Scientist: The target is a cupin from a Gemmatimonadota bacterium, possibly one domain of the protein: MAAAREARQNGAAAEAGPDVKRFERPDRRLVFEQGSLEAIKVGGRMIGKGSYGPGWKWSRAAGGGGLPAHVGVVLSGRAKARERAGRETDLLPGDCFHLTTATDLRVVGYRPCEILYVSGVEGLMHKLQRQQ

The starting design is an 89-residue minibinder: MKLLEKLLEKAIDKLPIGVSFINIPFGNFIVVAQLEKDENGVITLYSVLVVENEDAENKKASKKELKKAKKLAKIVKKLIKKILRRLRQ

Structure prediction before any mutation:
Amino acid sequence: MAAAREARQNGAAAEAGPDVKRFERPDRRLVFEQGSLEAIKVGGRMIGKGSYGPGWKWSRAAGGGGLPAHVGVVLSGRAKARERAGRETDLLPGDCFHLTTATDLRVVGYRPCEILYVSGVEGLMHKLQRQQ
Amino acid sequence: MKLLEKLLEKAIDKLPIGVSFINIPFGNFIVVAQLEKDENGVITLYSVLVVENEDAENKKASKKELKKAKKLAKIVKKLIKKILRRLRQ
């Protein structure tokens, strides 16, 4: 135990076993009206999970702030991405997507929407945290 | 509202750690209760809101229907607080 930690601190890391975490015990959690956002650092990467209730909308939650760029996967529920020109795209379970500041995101239907964030969760948290 | 209270008790009993939503469709609206369960098992009610149901068959929501939805939201809030008070005893 001590030898493995010391090797890692000296830049000659020992081979560690799998790095396993659960979102129920996240490294960071942000709770806001109609939602929550959790982040974990796993394998040197920040992965996130957003849980959003019916009627949730990014533009309202962030106080009109732009949607930071991110890549996500819909785990459950339904959402719509709305572009400035008014075009809407359905996001359904299993969809992988990249959204930017040119879009707004909202939950549709009466089921909560859960999104796994592959990248960009830090920016989302930063913007939402400023509105708390 | 004995049936509604029993359904709410059942939902609250099954809450996982973290934020959860209890959603009650009501015509063109949804009553959404947001609850949080901490690591010690303590459950708090964050909010009860009325939101529009974009999937409703009749898209012409009326002020009368909204008023009924808000009345239901007040009932749901009262029932949830009653349930949570009993759990703390």

What is the site like?

Colleague: The binder's strands lie against the target's stretch from V31 to S36, its loop around P54 and another around Y110. Charged target residues, including R25, R29 and R106, are also within reach. All structures and binding effects here are inferred by computation, not observed. Each step mutates the parent, the best design so far.

Scientist: The first step makes V19W and N23L. Binder V19 rests on target V31 and S36, while N23 contacts target P54 and hydrogen-bonds to the Y110 backbone. What happens?

Colleague: A large predicted loss, with no reliable placement of the binder. Tryptophan may be too bulky, and leucine's side chain cannot hydrogen-bond, but their effects cannot be separated.

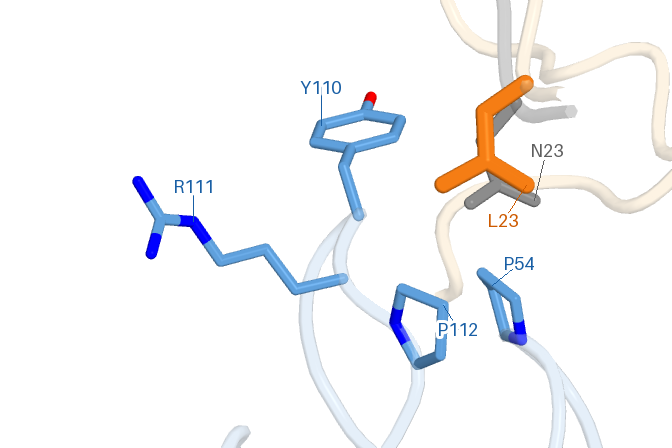
N23L beside target P54, Y110 and P112, with the old side chain gray, the new one orange and target residues blue. Dashes in these pictures mark polar contacts in a single prediction; the description keeps to bonds found in a majority of the models.

Scientist: What about F21Y with E54H? Binder F21 nestles among target Q34, S51, Y52, G53 and P112, and E54 forms a salt bridge with target R106.

Colleague: Predicted affinity decreases sharply, and the docking becomes uncertain. The added hydroxyl may not fit those close surroundings, and histidine lacks the charge to pair with R106.

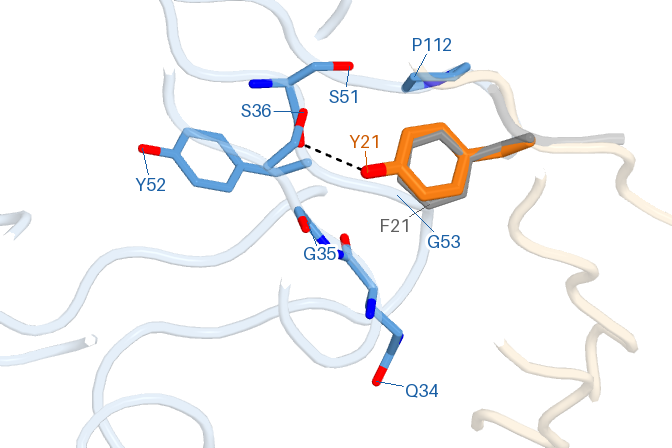
F21Y among target Q34, S51, Y52, G53 and P112.

Scientist: And E36F? Binder E36 only grazes target V31.

Colleague: That is predicted to strengthen binding, so it becomes the parent. F36 lies against target R29. An aromatic face suits arginine's flat, charged end and its hydrocarbon stem, which may explain the gain.

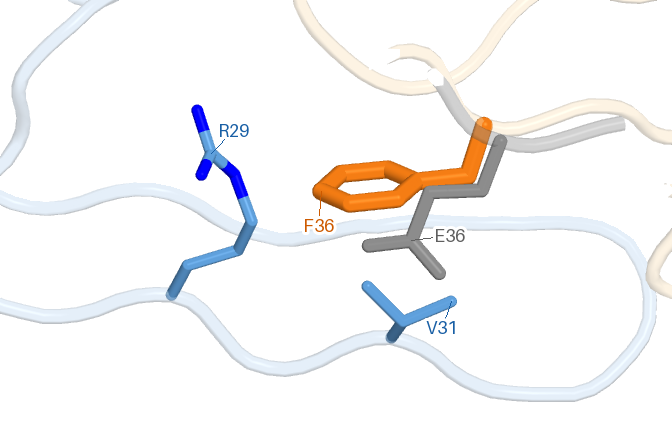
E36F with target R29 and V31.

Scientist: Next come I17D, E39K and L49Q. Binder I17 contacts target E24, E39 forms a salt bridge with target R25, and L49 leans on target E33 and Q34.

Colleague: The result is far inferior by the score. Q49 hydrogen-bonds to both its neighbors, but D17 puts an acid against E24, and K39 loses the bridge. Like charges meeting may outweigh the new bonds.

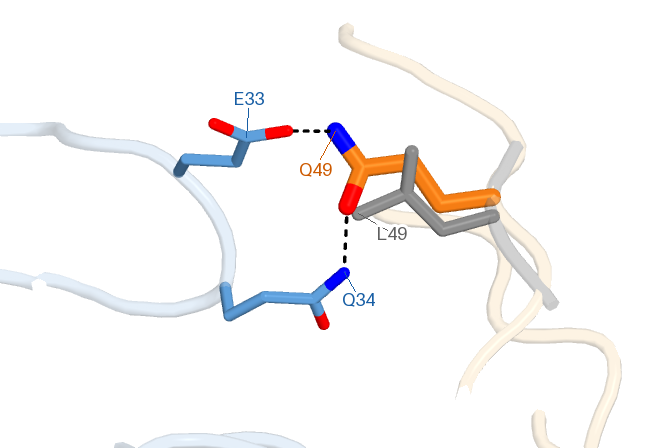
L49Q beside target E33 and Q34.

Scientist: How does V32Y fare alone? Binder V32 sits on target P54.

Colleague: It is predicted to weaken binding greatly. Y32 keeps P54 and reaches target Q34, and the binder's own Q34 adds a hydrogen bond to the target's G35 backbone. These contacts don't explain the loss.

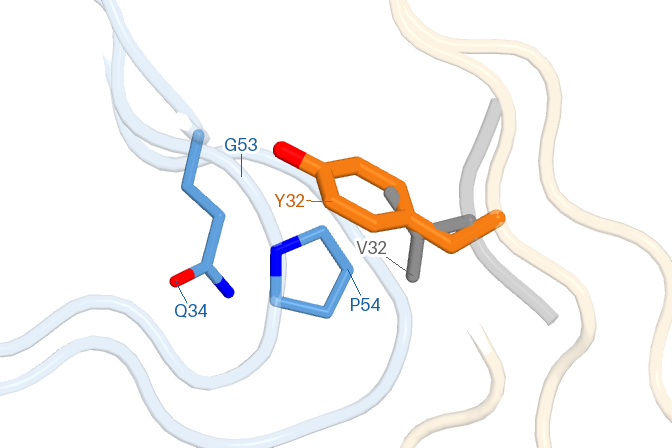
V32Y with target Q34, G53 and P54.

Scientist: Then I17E, Y46E and D55Y? Binder I17 touches target E24, Y46 covers target V31 and F32, and D55 pairs with target R78.

Colleague: Another large predicted loss, and no dependable complex emerges. Plausible costs include an acid beside E24, a charge against a hydrophobic patch and a broken salt bridge.

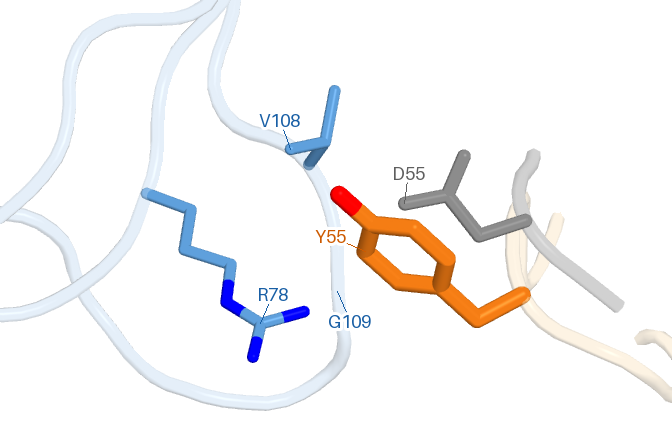
D55Y near target R78, V108 and G109.

Scientist: Suppose V32Y comes with L49K. The binder's valine contacts target P54, and its leucine target E33 and Q34.

Colleague: Predicted affinity decreases steeply. Y32 meets target Q34 instead of P54, and K49 just brushes E33. Binder I30 picks up P54 while V51 leaves target G55, suggesting a shifted fit with no charge pairing to compensate.

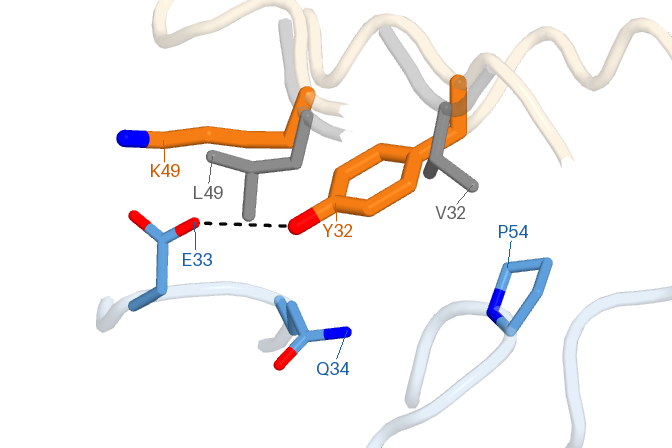
V32Y and L49K with target E33, Q34 and P54.

Scientist: What of N23A and N53D? Binder N23 has its P54 contact and its bond to the target's Y110 backbone, while N53 skims target G109.

Colleague: Predicted binding is essentially unchanged, so the parent stays. A23 rests on Y110, and D53 makes no lasting contact. The asparagine's hydrogen bond seems dispensable here.

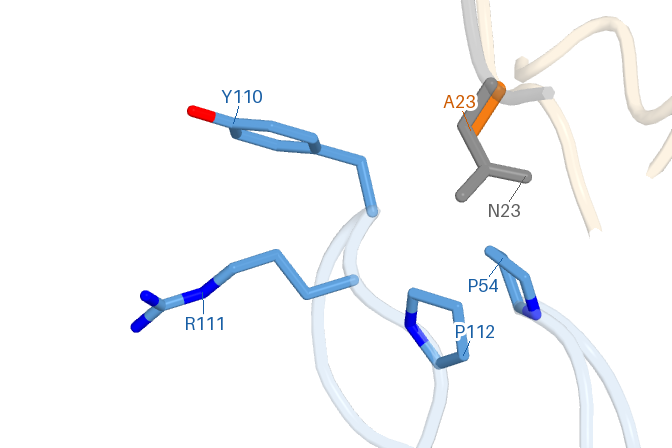
N23A beside target P54, Y110 and P112.

Scientist: Now P25N and F36H. Binder P25 lies on target Y110, and F36 on target R29.

Colleague: This pair is much inferior by the score. N25 still meets Y110, but H36 hardly reaches R29, and binder Y46 loses target F32. Both replacements are more polar, so poorer hydrophobic packing is a likely cause.

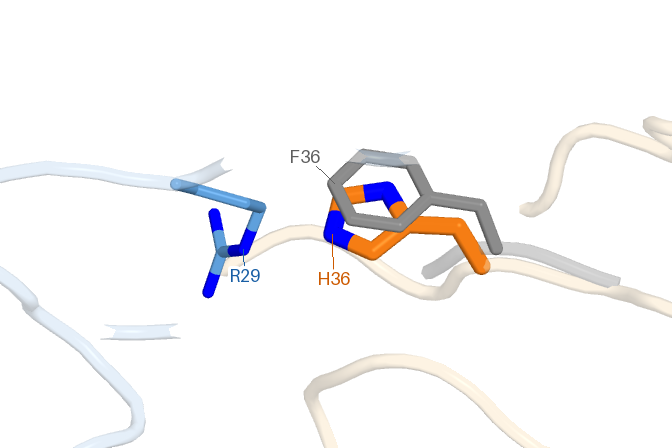
F36H beside target R29.

Scientist: And I17Q with E39L? Binder I17 leans on target E24, and E39 has the salt bridge to target R25.

Colleague: They give a predicted loss. Q17 retains only a faint contact with E24, and L39 touches R25 without an opposite charge. Either could account for it.

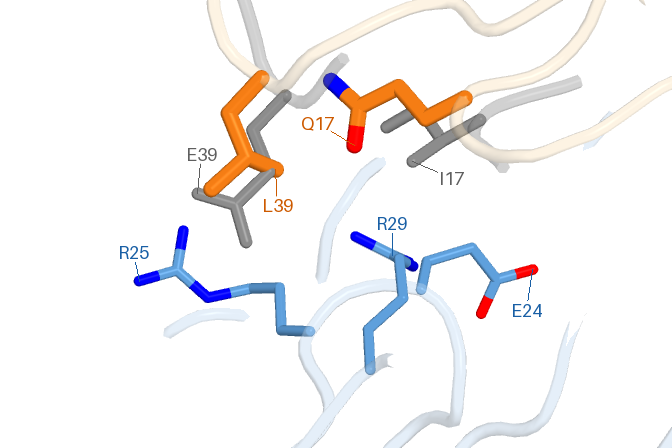
E39L and I17Q with target E24, R25 and R29.

Scientist: This step joins V32Y to V51S. Both binder valines contact target P54, and V51 also meets G55.

Colleague: The combination is predicted to weaken binding severely, leaving the binder's position unresolved. Serine removes nonpolar surface from beside the proline, though V32Y alone already does badly in this parent.

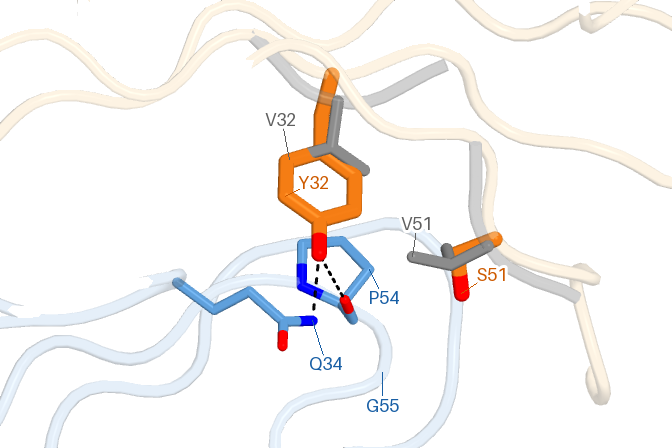
V32Y and V51S with target Q34, P54 and G55.

Scientist: How about G18Q, V32F and E39Q? Binder G18 lightly touches target R29 and E38, V32 sits on P54, and E39 pairs with R25.

Colleague: Predicted affinity decreases greatly, with no trustworthy arrangement to inspect. Replacing glycine may strain the binder's loop, and glutamine gives up the charge pairing. The phenylalanine's share is unknown.

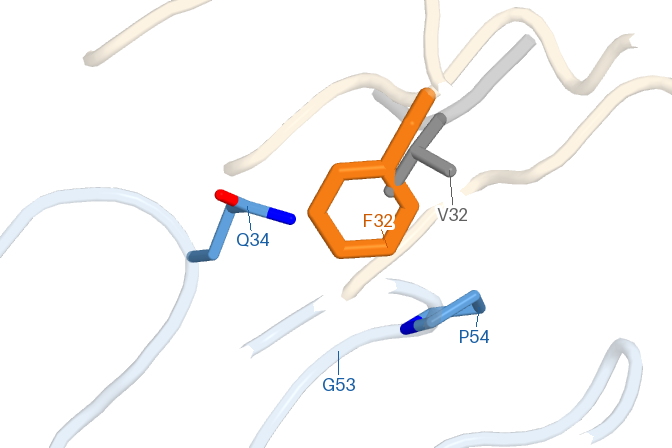
V32F with target Q34, G53 and P54.

Scientist: Take F21V, N23S and Y46I. Binder F21 spans target Q34, S51 to G53 and P112, N23 meets P54 and bonds to Y110, and Y46 covers V31 and F32.

Colleague: The predicted loss is large. S23 preserves the hydrogen bond, but V21 keeps only G53 and P112, and I46 only V31. Valine probably leaves much of the ring's space empty, though no step changes F21 alone.

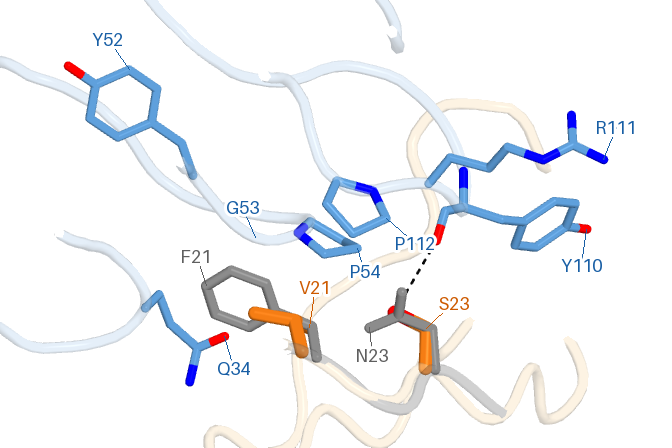
F21V and N23S with target Q34, Y52, G53, P54, Y110 and P112.

Scientist: What do Q34S, L49M and V51Y do? Binder Q34 hydrogen-bonds to the backbone of target F32 and Q34. L49 contacts target E33 and Q34, and V51 target P54 and G55.

Colleague: The design is far inferior by the score, and its binding mode is unclear. Serine is probably too short for those backbone bonds, and tyrosine may crowd the P54 loop.

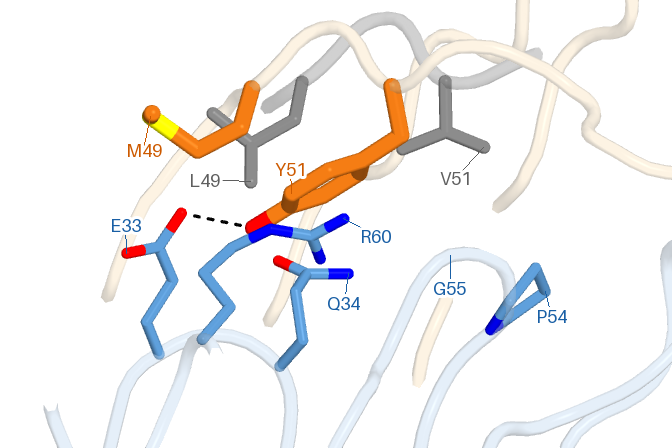
V51Y and L49M with target E33, Q34, P54 and G55.

Scientist: And I17P with Y46K? Binder I17 touches target E24, and Y46 lies over target V31 and F32.

Colleague: Predicted affinity decreases. P17 keeps E24, but K46 scarcely meets V31, and binder E39 no longer lies snugly against target R25. Proline may reshape its loop, or a charge may be unwelcome by the hydrophobic patch.

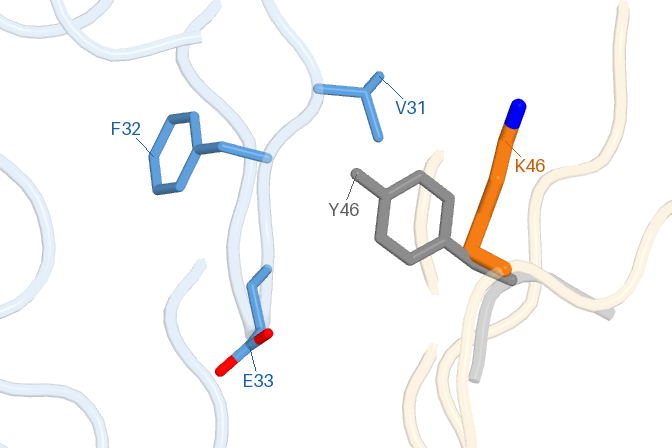
Y46K with target V31, F32 and E33.

Scientist: Consider Q34R, E39D and E54V. Binder Q34 bonds to the target backbone at F32 and Q34, while E39 and E54 pair with target R25 and R106.

Colleague: Together they are predicted to weaken binding drastically, and no convincing complex forms. Arginine may not reproduce the amide's bonds, aspartate has less reach, and valine cannot form a salt bridge.

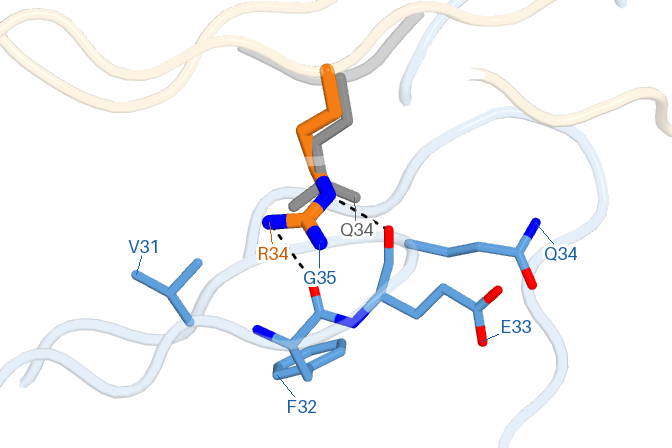
Q34R beside the target stretch from V31 to G35.

Scientist: Here N23A comes with Y46Q. Binder N23 contacts target P54 and bonds to Y110, and Y46 rests on target V31 and F32.

Colleague: This is a predicted gain, and both mutations enter the parent. A23 only skims P54 and Y110, and Q46 grazes V31, so the contacts offer no explanation. They do suggest that position 46 can manage without a ring.

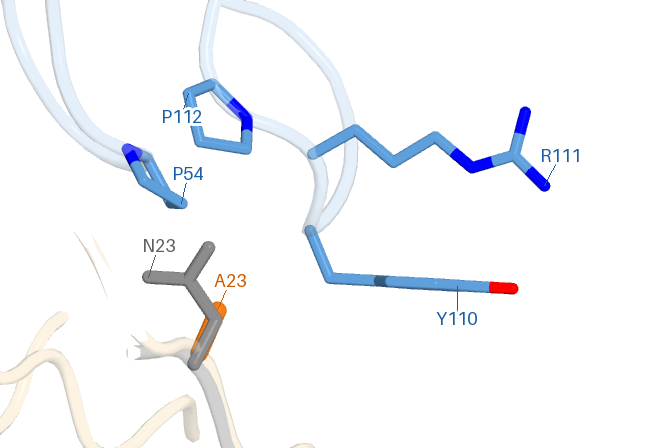
N23A with target P54, Y110 and P112.

Scientist: On that parent, what about V32Y and K67R? Binder V32 contacts target P54, and K67, in a helix, has no persistent target partner.

Colleague: The outcome is much inferior by the score. Y32 stays on P54 and hydrogen-bonds to target Q34, while R67 finds no partner either. Nothing in those contacts accounts for the drop.

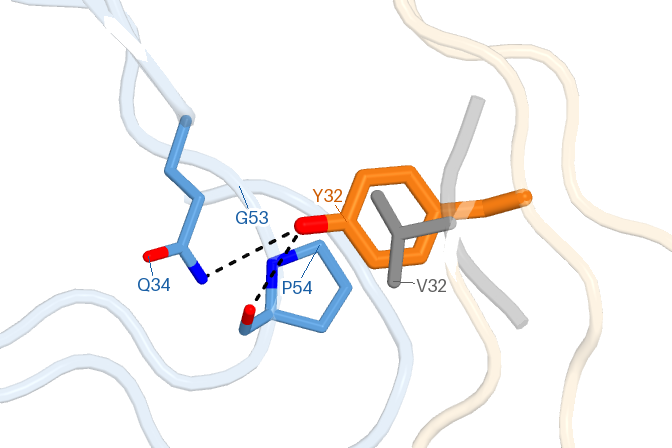
V32Y beside target Q34, G53 and P54.

Scientist: And V32Y, L49K and N53D together? Binder V32 sits on target P54, L49 meets target E33 and Q34, and N53 has no regular contact.

Colleague: Predicted affinity increases, making this the parent. Y32 contacts target Q34 and P54, K49 forms a salt bridge with E33, and D53 brushes G109. Binder A23 settles on target Y110, I30 gains G109, V51 leaves G55, and D55 trades R78 for K80. The bridge may help, but V32Y with L49K loses heavily without N23A, Y46Q and N53D, so the benefit appears to depend on the combination.

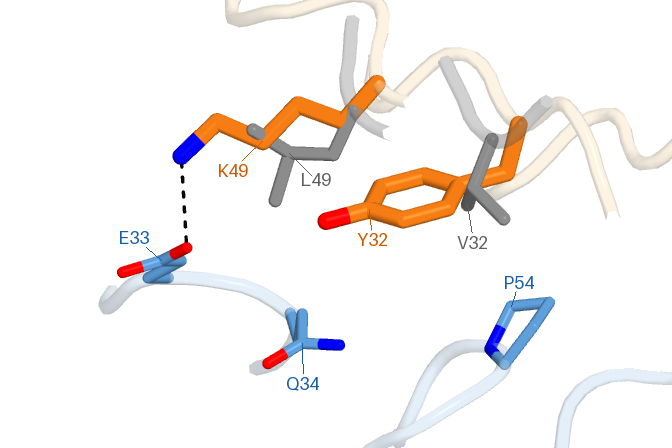
V32Y and L49K beside target E33, Q34 and P54.

Scientist: Which design is best overall?

Colleague: That last one, carrying N23A, V32Y, E36F, Y46Q, L49K and N53D. It shows a large predicted gain over the start, and its interface is modelled with confidence. Its sequence is: MKLLEKLLEKAIDKLPIGVSFIAIPFGNFIVYAQLFKDENGVITLQSVKVVEDEDAENKKASKKELKKAKKLAKIVKKLIKKILRRLRQ

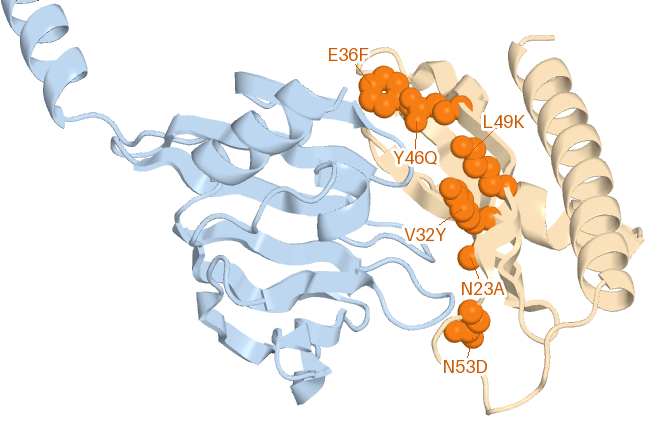
The final complex, with the target pale blue, the binder pale orange and side chains that differ from the start as orange spheres.

Scientist: So what does this target want from a binder?

Colleague: The predictions favor a largely hydrophobic center: binder V19 on target V31 and S36, F21 between target Q34 and P112, and A23, P25, I30 and V51 around target P54 and Y110. Binder Q34 supplies an amide for the target's backbone. Phenylalanine at 36, against target R29, is the only mutation shown to help by itself.

At the edges, they favor acids at binder 39, 54 and 55, facing target R25, K57, K80 and R106. Tyrosine at 32 and lysine at 49, opposite target Q34 and E33, pay off only in the final combination, which includes a neutral glutamine at 46.

The predictions argue against acids at 17 beside target E24, charges at 46, and replacing F21, Q34 or V51, although that evidence comes from grouped mutations. They also warn against judging by added contacts, since several designs gain hydrogen bonds and still lose predicted affinity.